# Nanobody design against a bacterial response regulatory domain-containing protein

The target was a bacterial response regulatory domain-containing protein.

Target sequence: MKILLVDDEKELVSTLAERLSLRDIEADWVTSGEEAIQNTESKTYDIAVLDVKMPKIGGIELKKKLEEKNPGLKYIFITGHGSEDDFKAASNEKGAEYYLVKPVNIDDLVIKMKEICLKKEQV

Starting nanobody, numbered sequentially along the chain: QVQLQESGGGLVQPGGSLRLSCAASGTIESIDLLGWYRQAPGKERELVASISSSGRIIYAESVEGRFTISRDNVKNTLYLQMNSLKPEDTAMYYCRDFIEDSWGQGTQVTVSS

A model of the two together, with the target as the first chain:
């Protein structure tokens, strides 16, 4: 399972990657949509975890760009609590598997990731 | 709309060097993510190297240590220094702006004895 984490808050995304590592889940992390595009052109990922609100390229726009070039990639959105527009946009996004509200529950994130991987195997 | 033009391709012997340039022009609010791709005859286009606006670089494994990507943000120009060239590096080389999904016309690199 190859994971890409995308969030413009460096300490948040690096801490999330560290907590995933404690669960034997290795994840690459980047702090912008630009860097996410760069990584997906170099590596193949199974799941991209996208923060919805980011400067320049937000998570919804980023998913649309990534899915054009990465047909097997699956998506989990992370939204801010009380961000109803972001929440609505993420929940209505075609091809998104799940969304989570900040602060992220690491156990719930891991469960969602594993559910996505089981679905991919059942193709 | 960004327009990209490559130059610097040519014929070179194995072990030789070339420096490719890609000039970006047109309506540019900022230069974001740029890169080099190549396409050998009968093969799919593949990433060679990319460089972000902050200077973050990724290389394909096949060229790491031999090729160096760089950019000049004042001139809006992307470079690829290619050293220790091999026959396997023979391809049409393309410059790409990833955000606008714009491509140059390509410059031929041929490595032959």
């Amino acid at each position: 399972m190859k994971i890409l984490l995308v969030d413009d808050e460096k300490e948040l995304v690096s801490t999330l990657a560290e907590r995933l590592s404690l669960r034997d889940i290795e994840a690459d992390w980047v702090t912008s949509g630009e860097e996410a595009i760069q990584n997906t052109e170099s590596k193949t990922y199974d799941i991209a975890v996208l923060d919805v609100k980011m400067p320049k390229i937000g998570g919804i726009e980023l998913k649309k760009k990534l899915e054009e070039k990465n047909p097997g990639l699956k998506y989990i959105f992370i939204t801010g609590h009380g961000s109803e527009d972001d929440f609505k946009a993420a929940s209505n996004e075609k091809g998104a598997e799940y969304y989570l509200v900040k602060p992220v529950n690491i156990d719930d994130l891991v469960i969602k990731m594993k559910e996505i991987c089981l679905k991919k195997e059942q193709v | 709309q960004v327009q990209l033009q490559e130059s610097g391709g040519g014929l070179v012997q194995p072990g030789g060097s070339l420096r490719l340039s890609c000039a970006a022009s047109g309506t540019i609010e900022s230069i974001d993510l740029l890169g080099w791709y190549r396409q050998a005859p009968g093969k799919e286009r593949e990433l060679v190297a990319s460089i972000s606006s902050s200077g973050r670089i990724i290389y394909a494994e096949s060229v790491e240590g031999r090729f160096t990507i760089s950019r000049d943000n004042v001139k809006n120009t992307l470079y690829l220094q290619m050293n220790s060239l091999k026959p396997e590096d023979t391809a049409m080389y393309y410059c790409r702006d990833f955000i606008e999904d714009s491509w140059g016309q390509g410059t031929q690199v041929t490595v032959s004895s």

All structures and binding changes described here came from a computational model and were not observed in experiments.

## 1. I99L

I99L, in CDR3, was predicted to be harmless, with no real gain. The isoleucine had only grazed target I37, I57 and K65, while the leucine packed against target I57. Exchanging similar hydrophobic side chains at the edge of the interface apparently mattered little, and the starting design remained the reference.

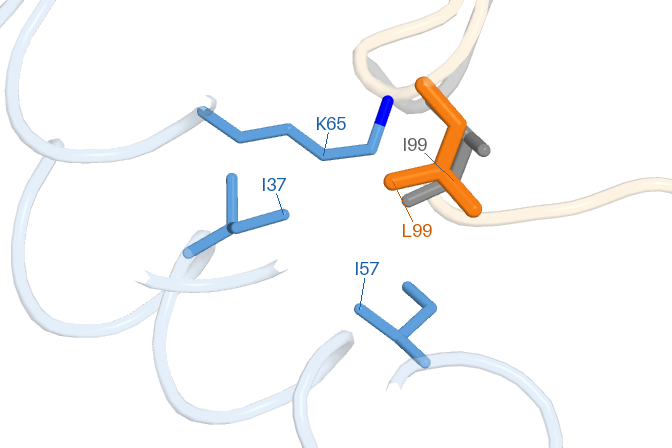
I99L beside target I37, I57 and K65, with the old side chain in gray, the new one in orange and target residues in blue. In every panel, a dashed line is a polar contact in that particular model; the discussion ignores those that don't recur across predictions.

## 2. R56H

The CDR2 mutation R56H made a far poorer predicted binder. Arginine had rested against target E35 and hydrogen-bonded to Q38 and N39, with a backbone hydrogen bond to Q38 as well. With histidine, the model found no reliable binding arrangement. The shorter ring probably could not replace arginine's reach and hydrogen-bond donors, and R56 was kept.

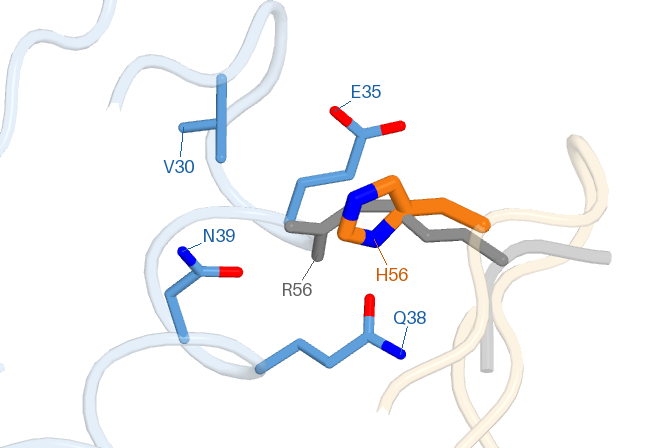
R56H with target V30, E35, Q38 and N39.

## 3. I51F + R56Y

Together, I51F + R56Y ranked much worse than the reference. In CDR2, I51 had made only marginal contact with target Q38, whereas R56 had engaged E35, Q38 and N39. The variant could not be placed on the target with confidence. Losing arginine was a plausible cause, given step 2, but the bulkier F51 may also have contributed. Neither mutation was retained.

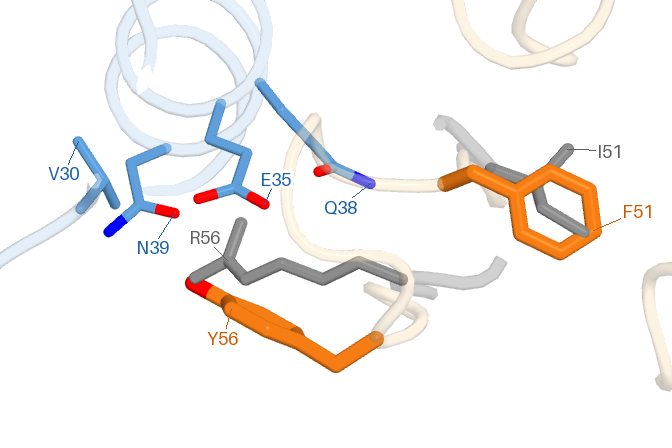
I51F + R56Y laid onto the reference pose, near target V30, E35, Q38 and N39.

## 4. D32F + S52T

D32F + S52T was expected to enhance affinity. In CDR1, D32 had formed a salt bridge with target K56 but also sat close to the like charge of target E34. Phenylalanine gave up the bridge and packed against both residues. In CDR2, threonine lay against E34 as serine had, keeping a hydroxyl and adding a methyl group.

Relief of charge repulsion may have helped, although the two mutations were not tested separately. This variant became the reference.

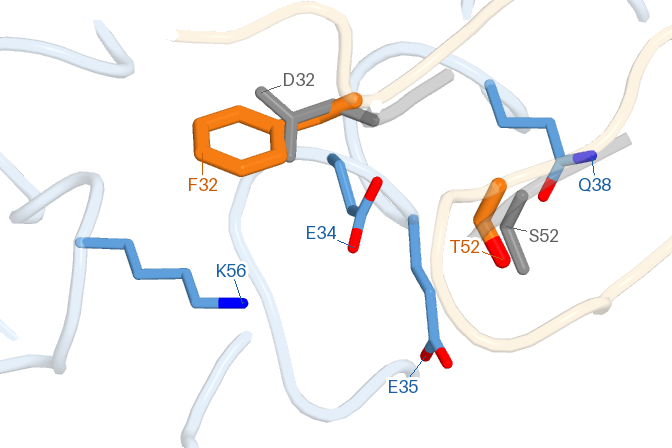
D32F + S52T among target E34, E35, Q38 and K56.

## 5. I58V + D101L

Combining I58V + D101L was predicted to diminish binding. In CDR2, valine preserved the packing of I58 against target Q38. In CDR3, D101 had formed a salt bridge with target K69, but leucine merely brushed E68 and K69. The lost charge pair was the more visible change, though the smaller side chain at 58 could have shared the cost. Both mutations were dropped.

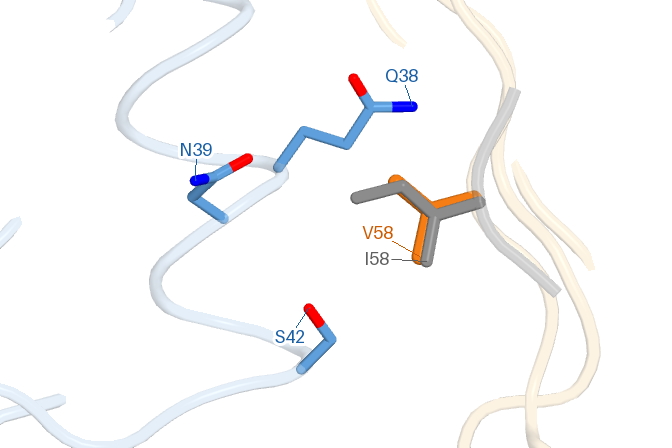
I58V next to target Q38, N39 and S42.

## 6. T52V

T52V was expected to reduce affinity sharply. Threonine had packed against target E34, and the valine variant yielded no trustworthy model of the complex. The two side chains are nearly the same shape, so the result suggested that the hydroxyl suited this polar surface. No hydrogen bond from T52 had been identified, however, and its contacts alone did not explain so large an effect. T52 stayed.

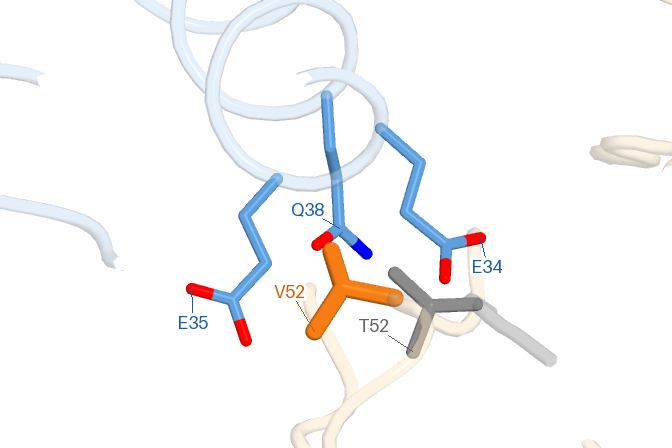
T52V superimposed on the reference pose, with target E34, E35 and Q38.

## 7. I57Q

The nanobody mutation I57Q ranked about level with the reference. Both isoleucine and glutamine made only glancing contact with target Q38. Although it lay between two CDR2 residues that engaged the target, this side chain seemed to contribute little. The reference was unchanged.

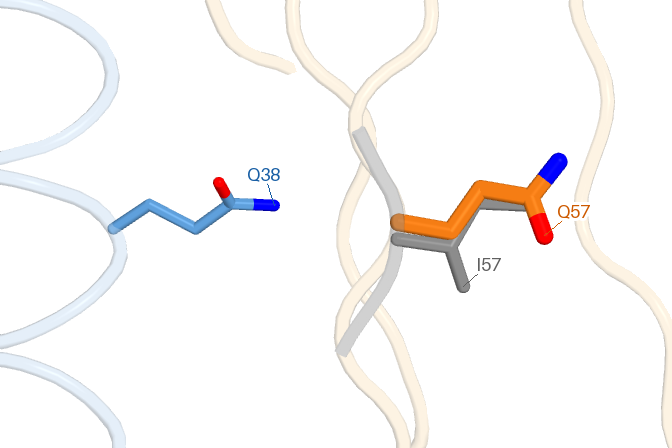
Nanobody I57Q near target Q38.

## 8. R56K

With R56K, the nanobody was a poorer predicted binder. Lysine kept the packing against target E35 and the backbone hydrogen bond to Q38, and it added a salt bridge to E35. It lost arginine's side-chain hydrogen bonds to Q38 and N39. Positive charge alone therefore seemed insufficient: the broad guanidinium group could serve neighboring amides in a way that lysine's single amino group did not. Arginine was retained.

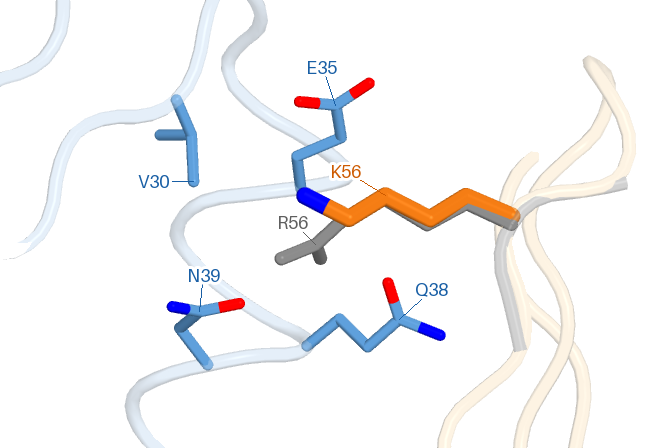
Nanobody R56K facing target V30, E35, Q38 and N39.

## 9. T52E + I57T

T52E + I57T was predicted to be very harmful. T52 had lain against target E34, and nanobody I57 had scarcely reached Q38. The variant had no dependable bound position. Glutamate would have brought a longer, negative side chain near target E34 and E35, making repulsion a reasonable guess, but its effect was not separated from that of I57T. The pair was discarded.

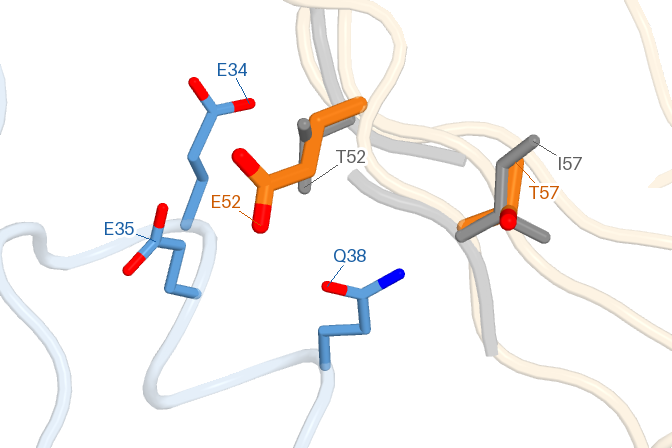
T52E + I57T overlaid on the reference pose, alongside target E34, E35 and Q38.

## 10. F98I

F98I, in CDR3, was predicted to boost binding. Phenylalanine had packed against target I37 and E41, while isoleucine packed against E41 alone. The contacts thus offered no clear explanation, although a compact branched side chain may have fitted more easily than the ring. The mutation joined F32 and T52 in the new reference.

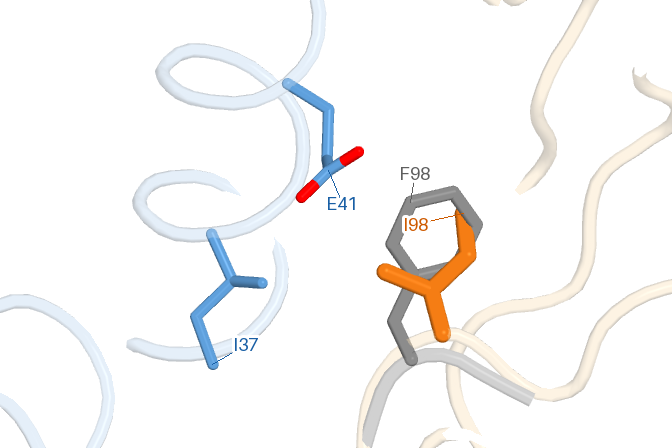
F98I beside target I37 and E41.

## 11. F32R

A better predicted binder came from F32R. In the reference, phenylalanine had packed against target E34, which arginine only skimmed, forming no salt bridge. The benefit may have come from longer-range attraction to the acidic patch around E34. That reading also fitted step 4, where a negative charge had been removed from this position. R32 was carried forward into the reference.

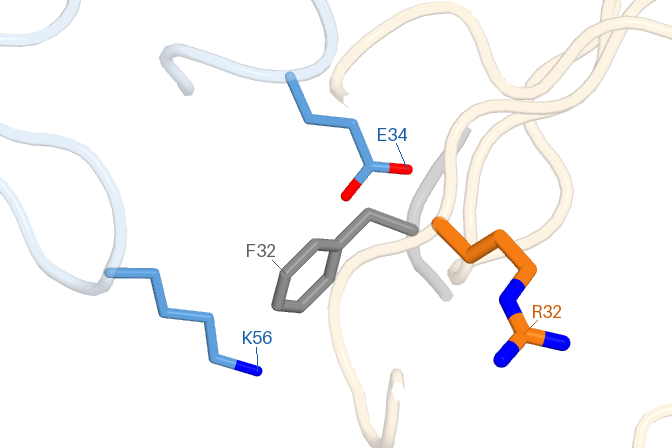
F32R near target E34 and K56.

## 12. L33A + D101W

The L33A + D101W variant ranked far worse. In CDR1, L33 had packed against target I37 and Q38, whereas alanine contacted E34 instead. Tryptophan lay against target E68 and K69 but could not keep the salt bridge from D101 to K69. Elsewhere in CDR3, I98 lost its packing on target E41 and I99 gained contact with E34.

These changes suggested a shifted interface that had lost both a hydrophobic contact and a charge pair. The cost could not be divided between the mutations, and neither was kept.

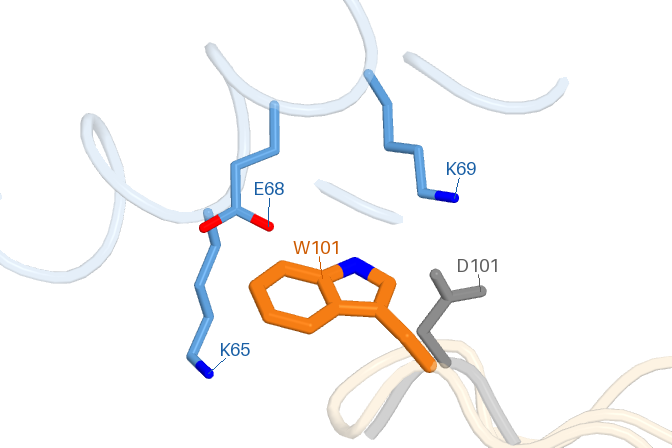
D101W with target K65, E68 and K69.

## 13. S50A

S50A was expected to reduce affinity severely. This CDR2 serine had hydrogen-bonded to target Q38 through its side chain, alongside a hydrogen bond involving backbone. With alanine, the model could not settle on a convincing complex. Since the mutation removed only a hydroxyl, that group appeared to be an important anchor on Q38. Serine remained in place.

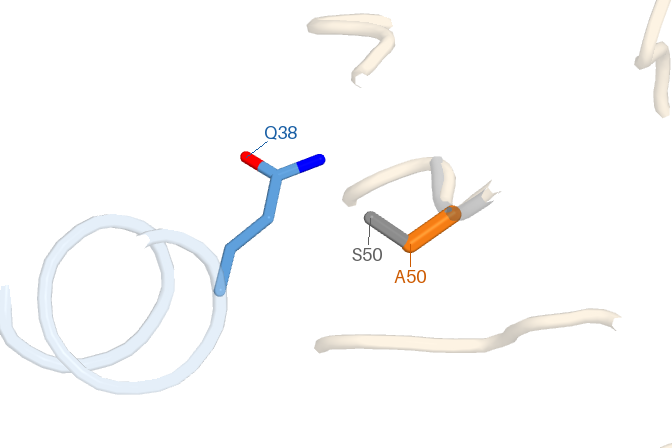
S50A placed on the reference pose, next to target Q38.

## 14. I58N

I58N was predicted to be harmful. Isoleucine had packed against target Q38 and N39. Asparagine kept the Q38 contact and gained a hydrogen bond to S42, but no longer packed against N39. Nanobody S53 also lost its backbone hydrogen bond to target E34, while R32 gained packing against target I57. The new polar contact apparently did not repay the lost fit, so I58 was kept.

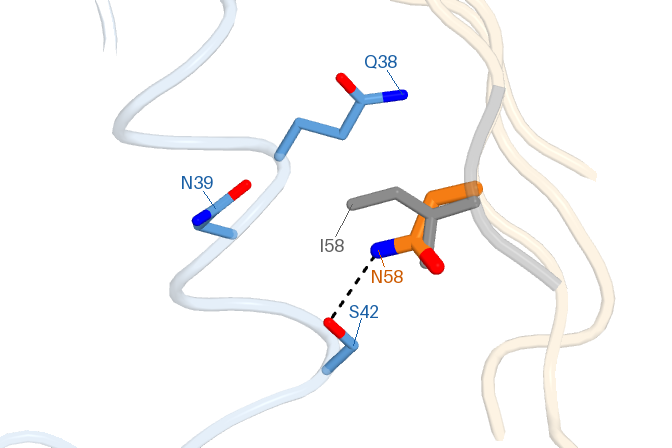
I58N among target Q38, N39 and S42.

## 15. T52I + I57T

Affinity was expected to fall with T52I + I57T. In the reference, T52 packed against target E34 and Q38, and isoleucine extended that packing to E35. The neighboring nanobody S53, however, lost its hydrogen bonding to E34. At nanobody position 57, threonine stayed as marginal to Q38 as isoleucine had been.

As in step 6, replacing the hydroxyl at 52 with hydrocarbon may have disturbed the loop's polar fit, though I57T could not be excluded as a cause. The reference stood.

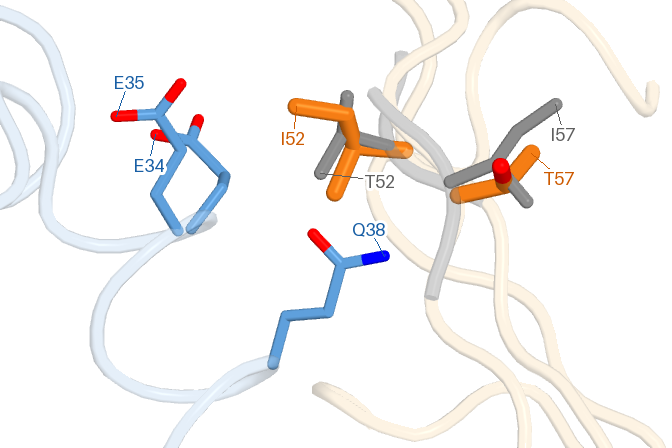
T52I + I57T beside target E34, E35 and Q38.

## 16. R56I

R56I ranked worse than the reference. Isoleucine preserved the packing against target E35 and the backbone hydrogen bond to Q38, but its side chain could not hydrogen-bond to Q38 or N39. Nanobody R32 gained packing against target E34 without making up the difference. As with lysine, the missing guanidinium contacts were the likely cause, and the mutation was not adopted.

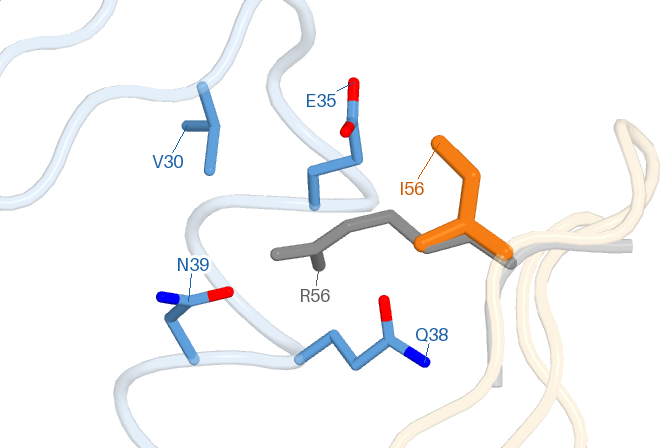
R56I with target V30, E35, Q38 and N39.

## The resulting design and the target's preferences

The best design was the reference set in step 11, which differed from the start by D32R + S52T + F98I. It was a far better predicted binder than the starting nanobody, and its interface was modelled with confidence.

Final sequence: QVQLQESGGGLVQPGGSLRLSCAASGTIESIRLLGWYRQAPGKERELVASITSSGRIIYAESVEGRFTISRDNVKNTLYLQMNSLKPEDTAMYYCRDIIEDSWGQGTQVTVSS

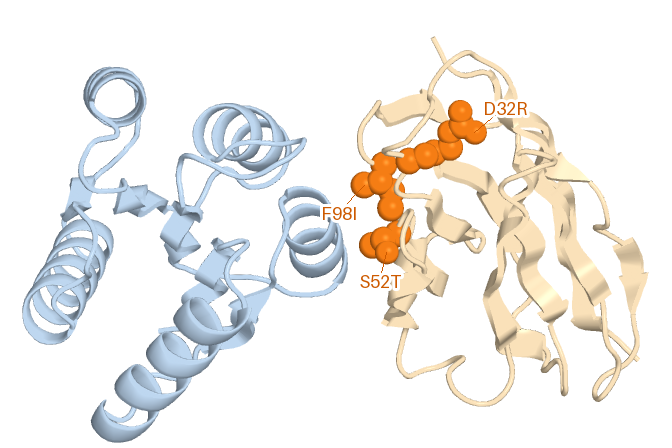
The whole final complex, with the target in pale blue, the nanobody in pale orange and side chains that differ from the start as orange spheres.

The predictions favored a CDR2 that hydrogen-bonded closely to the target's helical face from E34 to S42, especially Q38. This meant serine at 50 for Q38 and arginine at 56 for Q38 and N39, with isoleucine at 58 packing against the same two residues. A small hydroxyl-bearing side chain suited position 52, beside the S53 hydrogen bonds to target E34.

Around that core, the model preferred arginine at 32 near target E34 and isoleucine at 98 against E41. Keeping L33 on target I37 and Q38, and D101 paired with target K69, also looked favorable, although both were changed only in double mutants. Nanobody I31 packed against target K56 and I57, while Y37, L47 and R96 met target E41 through a hydrogen bond, packing and a salt bridge respectively. None of those four was varied. Nanobody positions 57 and 99 tolerated glutamine and leucine respectively.

The predictions argued against replacing R56, removing the hydroxyl at 50 or 52, making 58 polar, and probably placing acidic side chains near target E34. Added packing, or even a new salt bridge, did not compensate when the existing CDR2 hydrogen bonds were lost.